A helix-borne tryptophan sat among a tyrosine, a few aliphatic side chains and some basic residues in the patch this nanobody covered. The target was a CC-NBS-LRR class disease resistance protein from almond (Prunus dulcis), possibly just one domain of it. All structures and binding effects here were computed, not measured.

Target: MSQISSLKFWMANLAKLEFAALDLSGDNYLSWVLDAKIHLRANGFGQTIVDENDASPEENAKAMIFLRHHIHEALKSEYMVVDEPLDLWKALGER

Starting nanobody, numbered sequentially rather than by an antibody scheme: EVQLVESGGGLVQAGGSLRLSCVASGISISDSVLAWYRQPPGNERDWVATIHFKYTKYADSVKGRFTVSRDNAKNTLYLQMNSLEPEDTATYYCWDFDRPIWGQGTLVTVSS

Modelled complex:
């Protein structure tokens, strides 16, 4: 495997690495926040969770899909009407 | 440029209290993951406490004695340290996970 191919493989796998969904108890909140920030940055969507960002509707939709995939189903149901990733992000941090 | 500046350290008797401050400049800390670490003399830095939004978490050794907080309007992170013990003697550093960046440290000495 070439150096370039190996680097692309690791970068793609880092962006797709599974990490534990945010649990209902919040016991894993800090590690979840750090992992989510890293994953969003690695996929180019880090600005979607920063105040006063200029993220496009497409960027926001992709970030929202990512966030909803990585929270407990009960939380997903609780915040089902939230349609912006920044709003969801803040709501989870304020619980 | 981004800086974190700690203050509030000093000499205090065992059982006493201190409040440390960490003032950030060049960035807003409102959405940062912020932490306090400490480095006892001759040892490595140990994690003390972390804050993000309203969530806080503490090392077992300081739980119930230390409180981390922040004032976003003053762009400042705090550590309230109560019931201090000689084992709390260390240089205390603030840390912003999002940059990342360390502060310069403030020395706390707890005498018996």
């Amino acid at each position: 495997m070439s150096q370039i191919s190996s680097l692309k493989f690791w970068m793609a796998n880092l962006a797709k690495l599974e990490f534990a969904a945010l649990d209902l108890s919040g016991d894993n909140y800090l590690s979840w926040v750090l992992d989510a920030k890293i994953h969003l940055r690695a996929n180019g969507f880090g600005q979607t969770i920063v105040d006063e960002n200029d993220a496009s509707p497409e960027e926001n939709a992709k970030a929202m899909i990512f966030l909803r995939h990585h929270i407990h189903e009960a939380l997903k149901s609780e915040y089902m009407v939230v349609d912006e990733p920044l709003d969801l992000w803040k709501a989870l941090g304020e619980r | 440029e981004v800086q974190l500046v700690e203050s509030g350290g000093g000499l205090v008797q065992a059982g006493g209290s201190l409040r440390l401050s960490c003032v950030a400049s060049g960035i807003s800390i409102s959405d940062s993951v912020l932490a306090w670490y400490r480095q006892p003399p001759g040892n490595e830095r140990d994690w003390v406490a972390t804050i993000h939004f309203k969530y806080t978490k503490y090392a077992d050794s300081v739980k119930g004695r230390f409180t981390v907080s922040r004032d976003n309007a003053k762009n400042t992170l705090y550590l309230q340290m109560n019931s201090l013990e000689p084992e709390d003697t260390a240089t205390y550093y603030c840390w912003d996970f999002d940059r990342p960046i360390w502060g310069q440290g403030t020395l706390v000495t707890v005498s018996s």

At the start, the binder's CDR2 placed H52 against target Y29, V33 and W89, with a hydrogen bond to Y29, and T50 against target L30. Its CDR1 and CDR3 faced the helix carrying target L34, K37 and R41. Each variant was built on the reference, meaning the best design so far.

From what the model said, V33I/K54Q/D98N likely weakened binding severely, and no reliable complex emerged. Binder V33 (CDR1) had rested against target L34 and K37, K54 (CDR2) against E94, and D98 (CDR3) had formed salt bridges with K37 and R41. Added bulk and the removal of charges were both plausible causes.

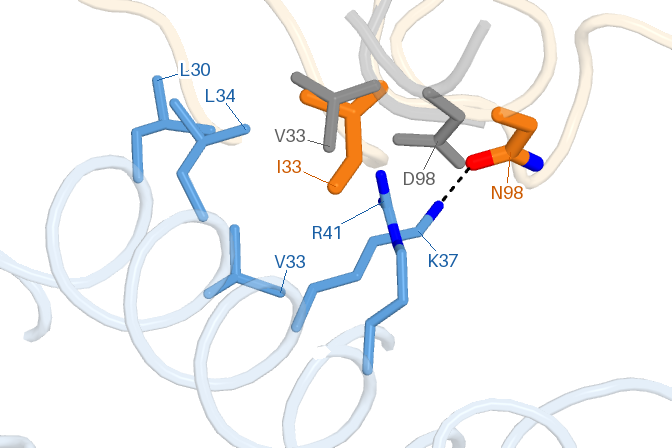
V33I and D98N near target L34, K37 and R41, with old side chains gray, new ones orange and target residues blue. Here and below, any dashes link polar atoms that lie close in one sampled model; the discussion ignores those that don't recur across predictions.

The predicted outcome for F53I/Y55V/F97K was a large loss, again without a credible pose. Binder F53 had covered target W89, K90 and G93, Y55 had leaned on Y29, and F97 on L34. All these rings went at once, so no single mutation could be blamed.

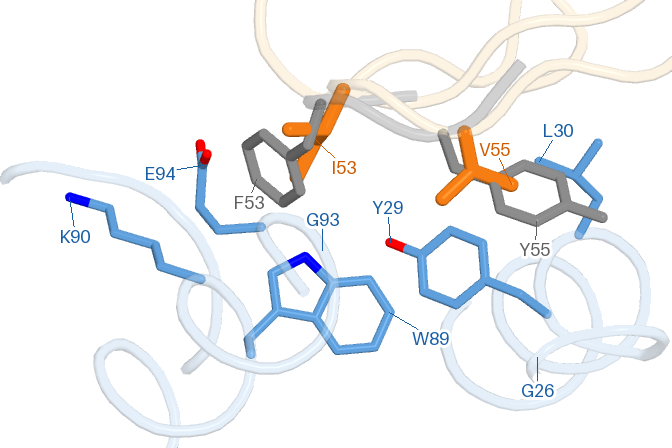
Y55V and F53I with target Y29, L30, W89 and K90.

K57R, placed in the reference, left predicted binding about where it was. This CDR2 lysine had only grazed target D27. Arginine made a salt bridge with D27, hydrogen-bonded to the G26 and D27 backbone and touched L30. Exposed polar contacts may barely repay the cost of displacing water, and the mutation was not kept.

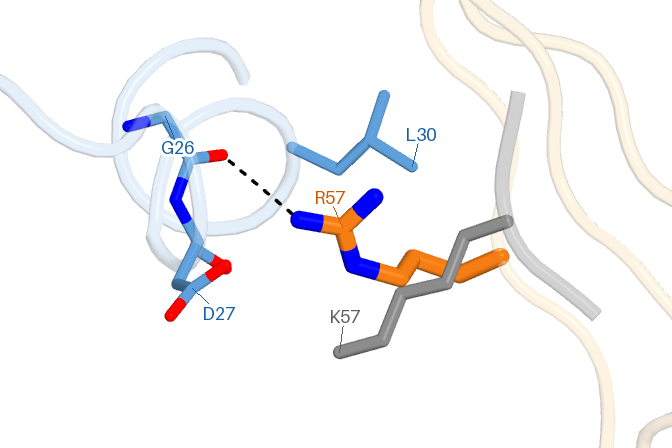
K57R beside target G26, D27 and L30.

With Y55G, predicted binding deteriorated sharply, and the model could not place the binder with confidence. Glycine removed the ring that had met target Y29 and probably also made CDR2 floppier.

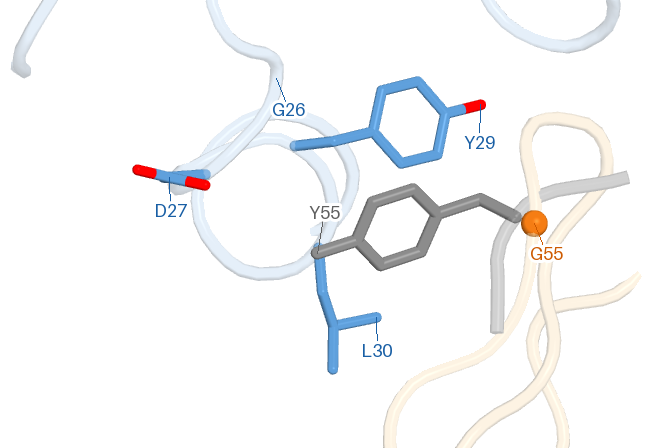
Y55G, overlaid on the reference pose, near target Y29 and L30.

According to the model, D98S likely cost a great deal of binding, leaving no dependable pose. Serine is short and neutral, so it could not replace the salt bridges to target K37 and R41. This suggested that the acid helped anchor CDR3.

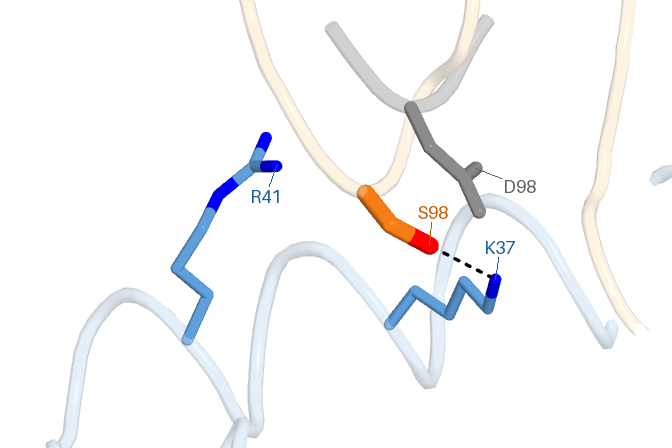
D98S facing target K37 and R41.

For S30G/D31E/F53D, the computed result was a heavy loss with no convincing complex. In CDR1, S30 had just brushed target D51, and D31 had hydrogen-bonded to K37 through its backbone. F53D put a charge where a ring had covered target W89, which looked unfavorable but was not tested alone.

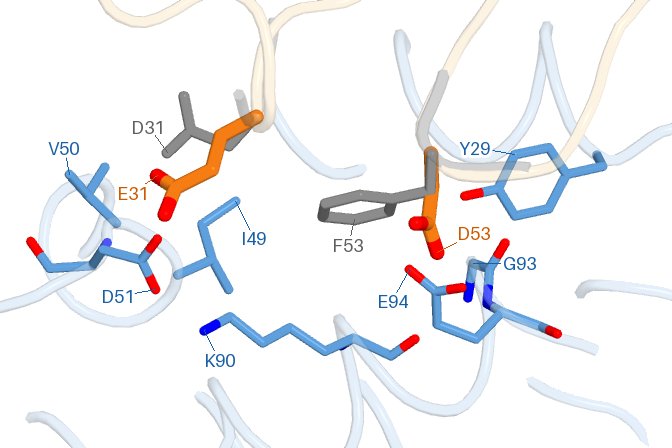
D31E and F53D, overlaid on the reference pose, with target I49, D51, K90 and E94.

Introducing V33T shifted predicted binding strongly for the worse, and the pose became uncertain. Threonine is nearly the shape of valine but trades a methyl for a hydroxyl. The surface formed by target L34 and the K37 side chain apparently preferred a nonpolar partner.

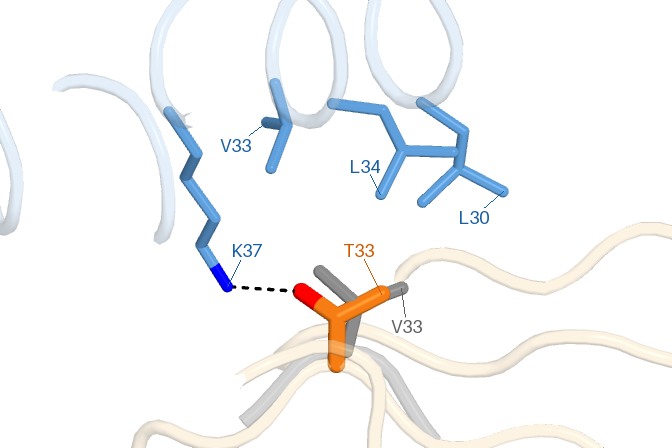
Binder V33T against target L34 and K37.

With Y55L, modelled binding fell far below the reference, with no trustworthy pose. Leucine kept a hydrophobic side chain beside target Y29, so grease alone seemed insufficient. Together with Y55G, this pointed to a need for a flat ring, a polar group, or both.

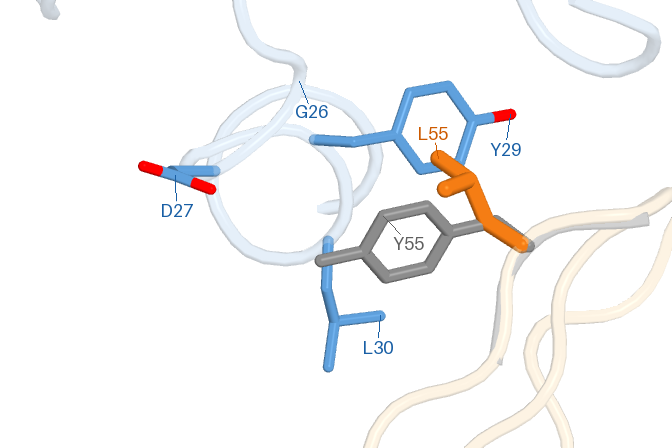
Y55L, overlaid on the reference pose, near target Y29 and L30.

By the model's account, V33P/Y55P/D98S likely impaired binding badly, and it yielded no settled complex. The binder side chains facing target L34, Y29 and the K37/R41 pair all changed. D98S had already been damaging alone, and the prolines may also have distorted the backbone.

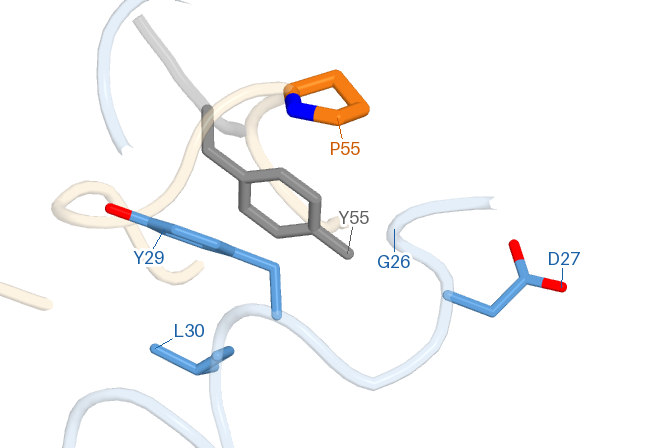
Y55P, overlaid on the reference pose, near target Y29 and L30.

The predicted outcome for D31N was a gain. Aspartate had contributed a backbone hydrogen bond to target K37, whereas asparagine bonded to W89 and the I49 backbone. An amide can donate a hydrogen bond to a backbone carbonyl, which a carboxylate cannot, and shedding a charge near target D51 may have helped too. Binder K54 also picked up hydrogen bonds to the backbone of target E94 and R95. This variant became the reference.

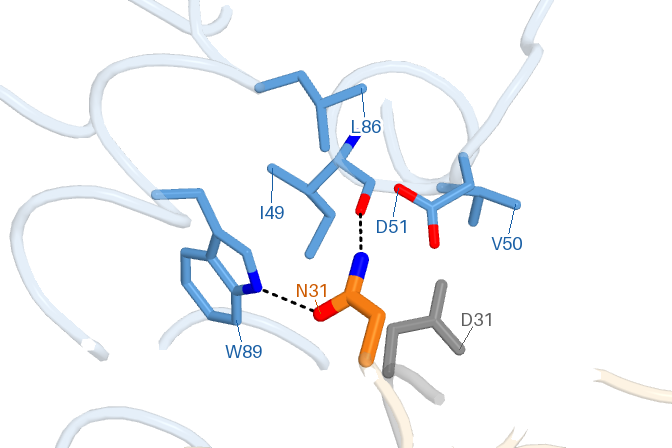
D31N with target I49, D51 and W89.

N31R/I51F/K54R, added to that reference, moved predicted binding steeply downward and gave no reliable pose. N31R replaced the amide bonded to target I49 and W89 with a long cation. I51F enlarged a CDR2 residue that had scarcely reached target L30, while K54R kept the charge beside E94 and R95. Their effects could not be separated.

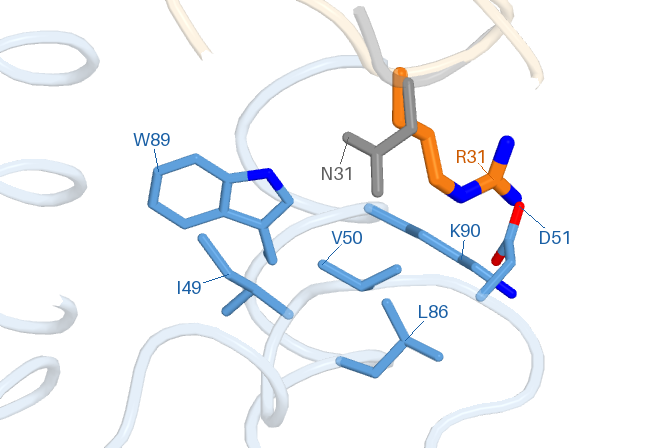
N31R near target I49, D51 and W89.

With N31R/F53Y/K54Y, computed binding again dropped drastically, and the placement was unresolved. Binder position 53 gained a hydroxyl beside target W89 and K90, and position 54 lost its charge beside E94. N31R, shared with the previous variant, was a suspect but was never isolated.

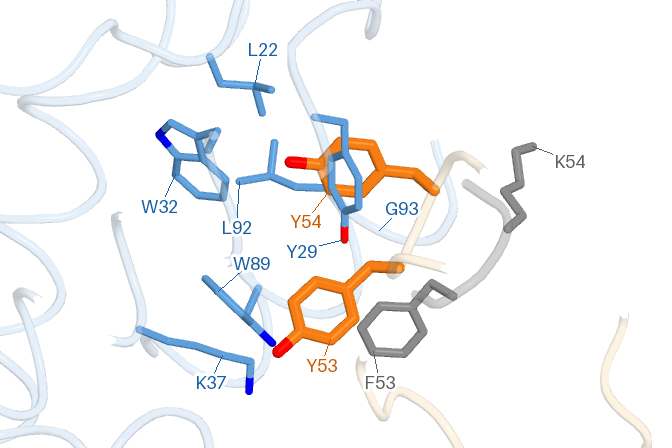
F53Y and K54Y, overlaid on the reference pose, with target W89, L92 and G93.

From what the model said, F53Y/K54R/Y55H likely strengthened binding. Y53 stayed against target K90, G93 and E94 but left W89. R54 kept the hydrogen bonds to the E94 and R95 backbone and restored a backbone-to-backbone bond with G93. H55, like the reference's tyrosine, lay against Y29, L30 and G93, but it bonded to the backbone of L92 and G93 instead of R95. Binder N31 also regained the backbone bond to target K37.

Histidine plausibly suited the end of this helix because it combines a flat ring with a short-reach hydrogen bond donor, though the credit belonged to the set. F53Y and K54R had each appeared in a much weaker variant, which added to the suspicion of N31R. All three mutations entered the reference.

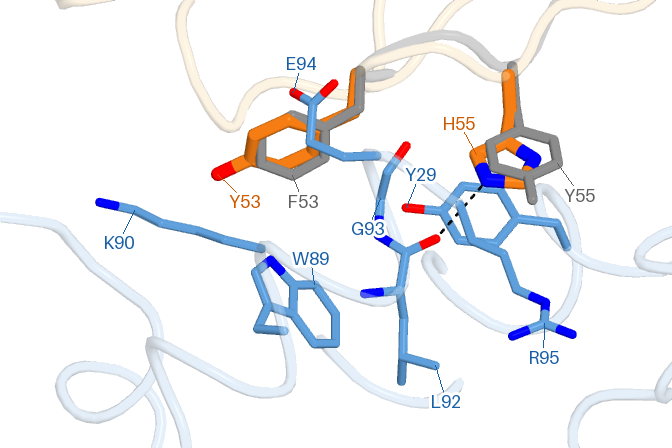
Y55H and F53Y with target Y29, K90, L92, G93 and E94.

The predicted outcome for F97H was a wash. Histidine rested against target L34 as phenylalanine had, suggesting that this CDR3 position tolerated a more polar ring. The reference kept F97.

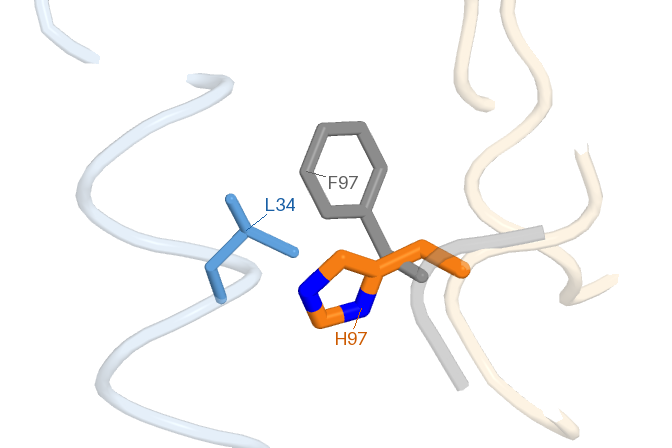
F97H against target L34.

F97I, placed in the reference, shifted predicted binding unfavorably. Isoleucine still touched target L34, and binder R54 gained contact with R95. However, N31 lost its backbone bond to target K37, and D98 no longer nestled against that lysine. A branched side chain may have seated the loops less well than either ring did.

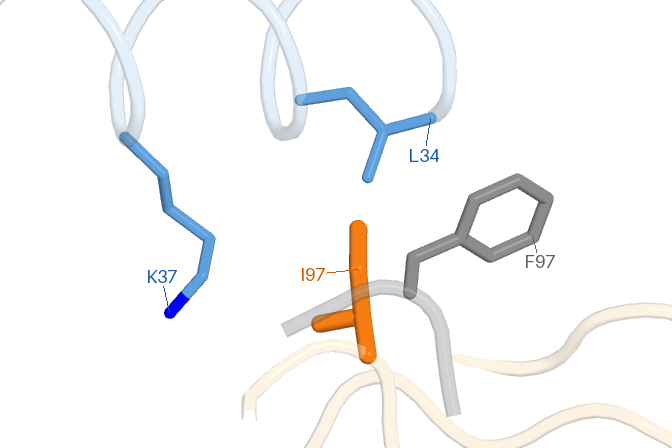
F97I with target L34 and K37.

With N31I/V33Y/R54W, predicted binding deteriorated greatly, although the model did produce a pose. I31 lost the hydrogen bonds to target K37, I49 and W89 and only skimmed D51. Y33 reached target L30, V33 and L34 but left K37, and W54 held only R95. Binder F97 gained target K37, I38 and R41, while H52 lost W89, Y53 lost K90 and H55 lost its bond to L92. The bulkier set seemed to have shifted the binder, and the new contacts did not compensate.

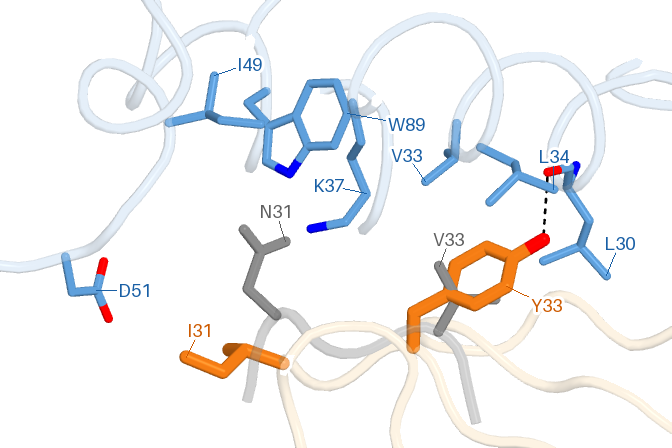
Binder V33Y and N31I with target L30, L34, K37, D51 and W89.

According to the model, N31K/H55N/K57N likely diminished binding by a wide margin, with no believable complex. Lysine displaced the amide bonded to target I49 and W89, and N55 gave up the ring against Y29 and L30. K57 had been only marginally in touch with D27 and L30, so the first two mutations were the likelier causes.

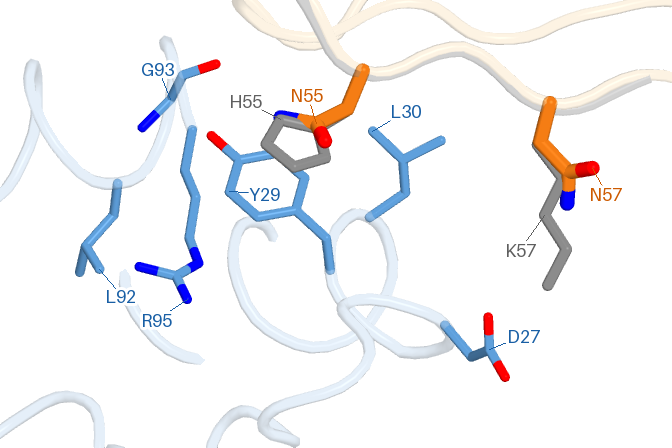
H55N and K57N, overlaid on the reference pose, with target D27, Y29, L30 and L92.

The best design overall carried D31N/F53Y/K54R/Y55H. Its predicted binding was far better than that of the start, and its interface was modelled with confidence.

Final sequence: EVQLVESGGGLVQAGGSLRLSCVASGISISNSVLAWYRQPPGNERDWVATIHYRHTKYADSVKGRFTVSRDNAKNTLYLQMNSLEPEDTATYYCWDFDRPIWGQGTLVTVSS

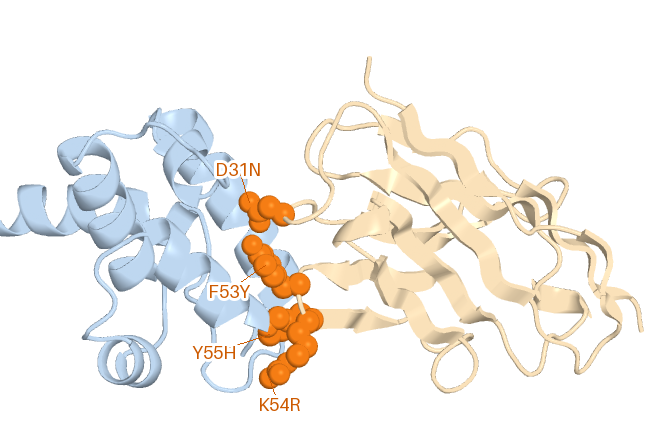
The final complex, with the target pale blue, the binder pale orange and side chains that differ from the start as orange spheres.

For this target, the predictions favored a small neutral amide at binder position 31 to bond with target I49 and W89, and nonpolar valine at 33 against L34 and K37. In CDR2, they favored an aromatic at 53 over target K90 and G93, a long basic residue at 54 along the E94 and R95 backbone, and a hydrogen-bonding ring at 55 between Y29 and the L92/G93 backbone. Binder T50 and H52 stayed in the interface but were never varied. CDR3 did best with a ring at 97 against target L34 and an acid at 98 paired with K37.

The predictions argued against threonine at binder position 33, glycine or leucine at 55, isoleucine at 97 and serine at 98. Long cations at 31 also looked risky, though they were only seen in combinations. Extra contacts from position 57 to target D27 brought no clear predicted benefit.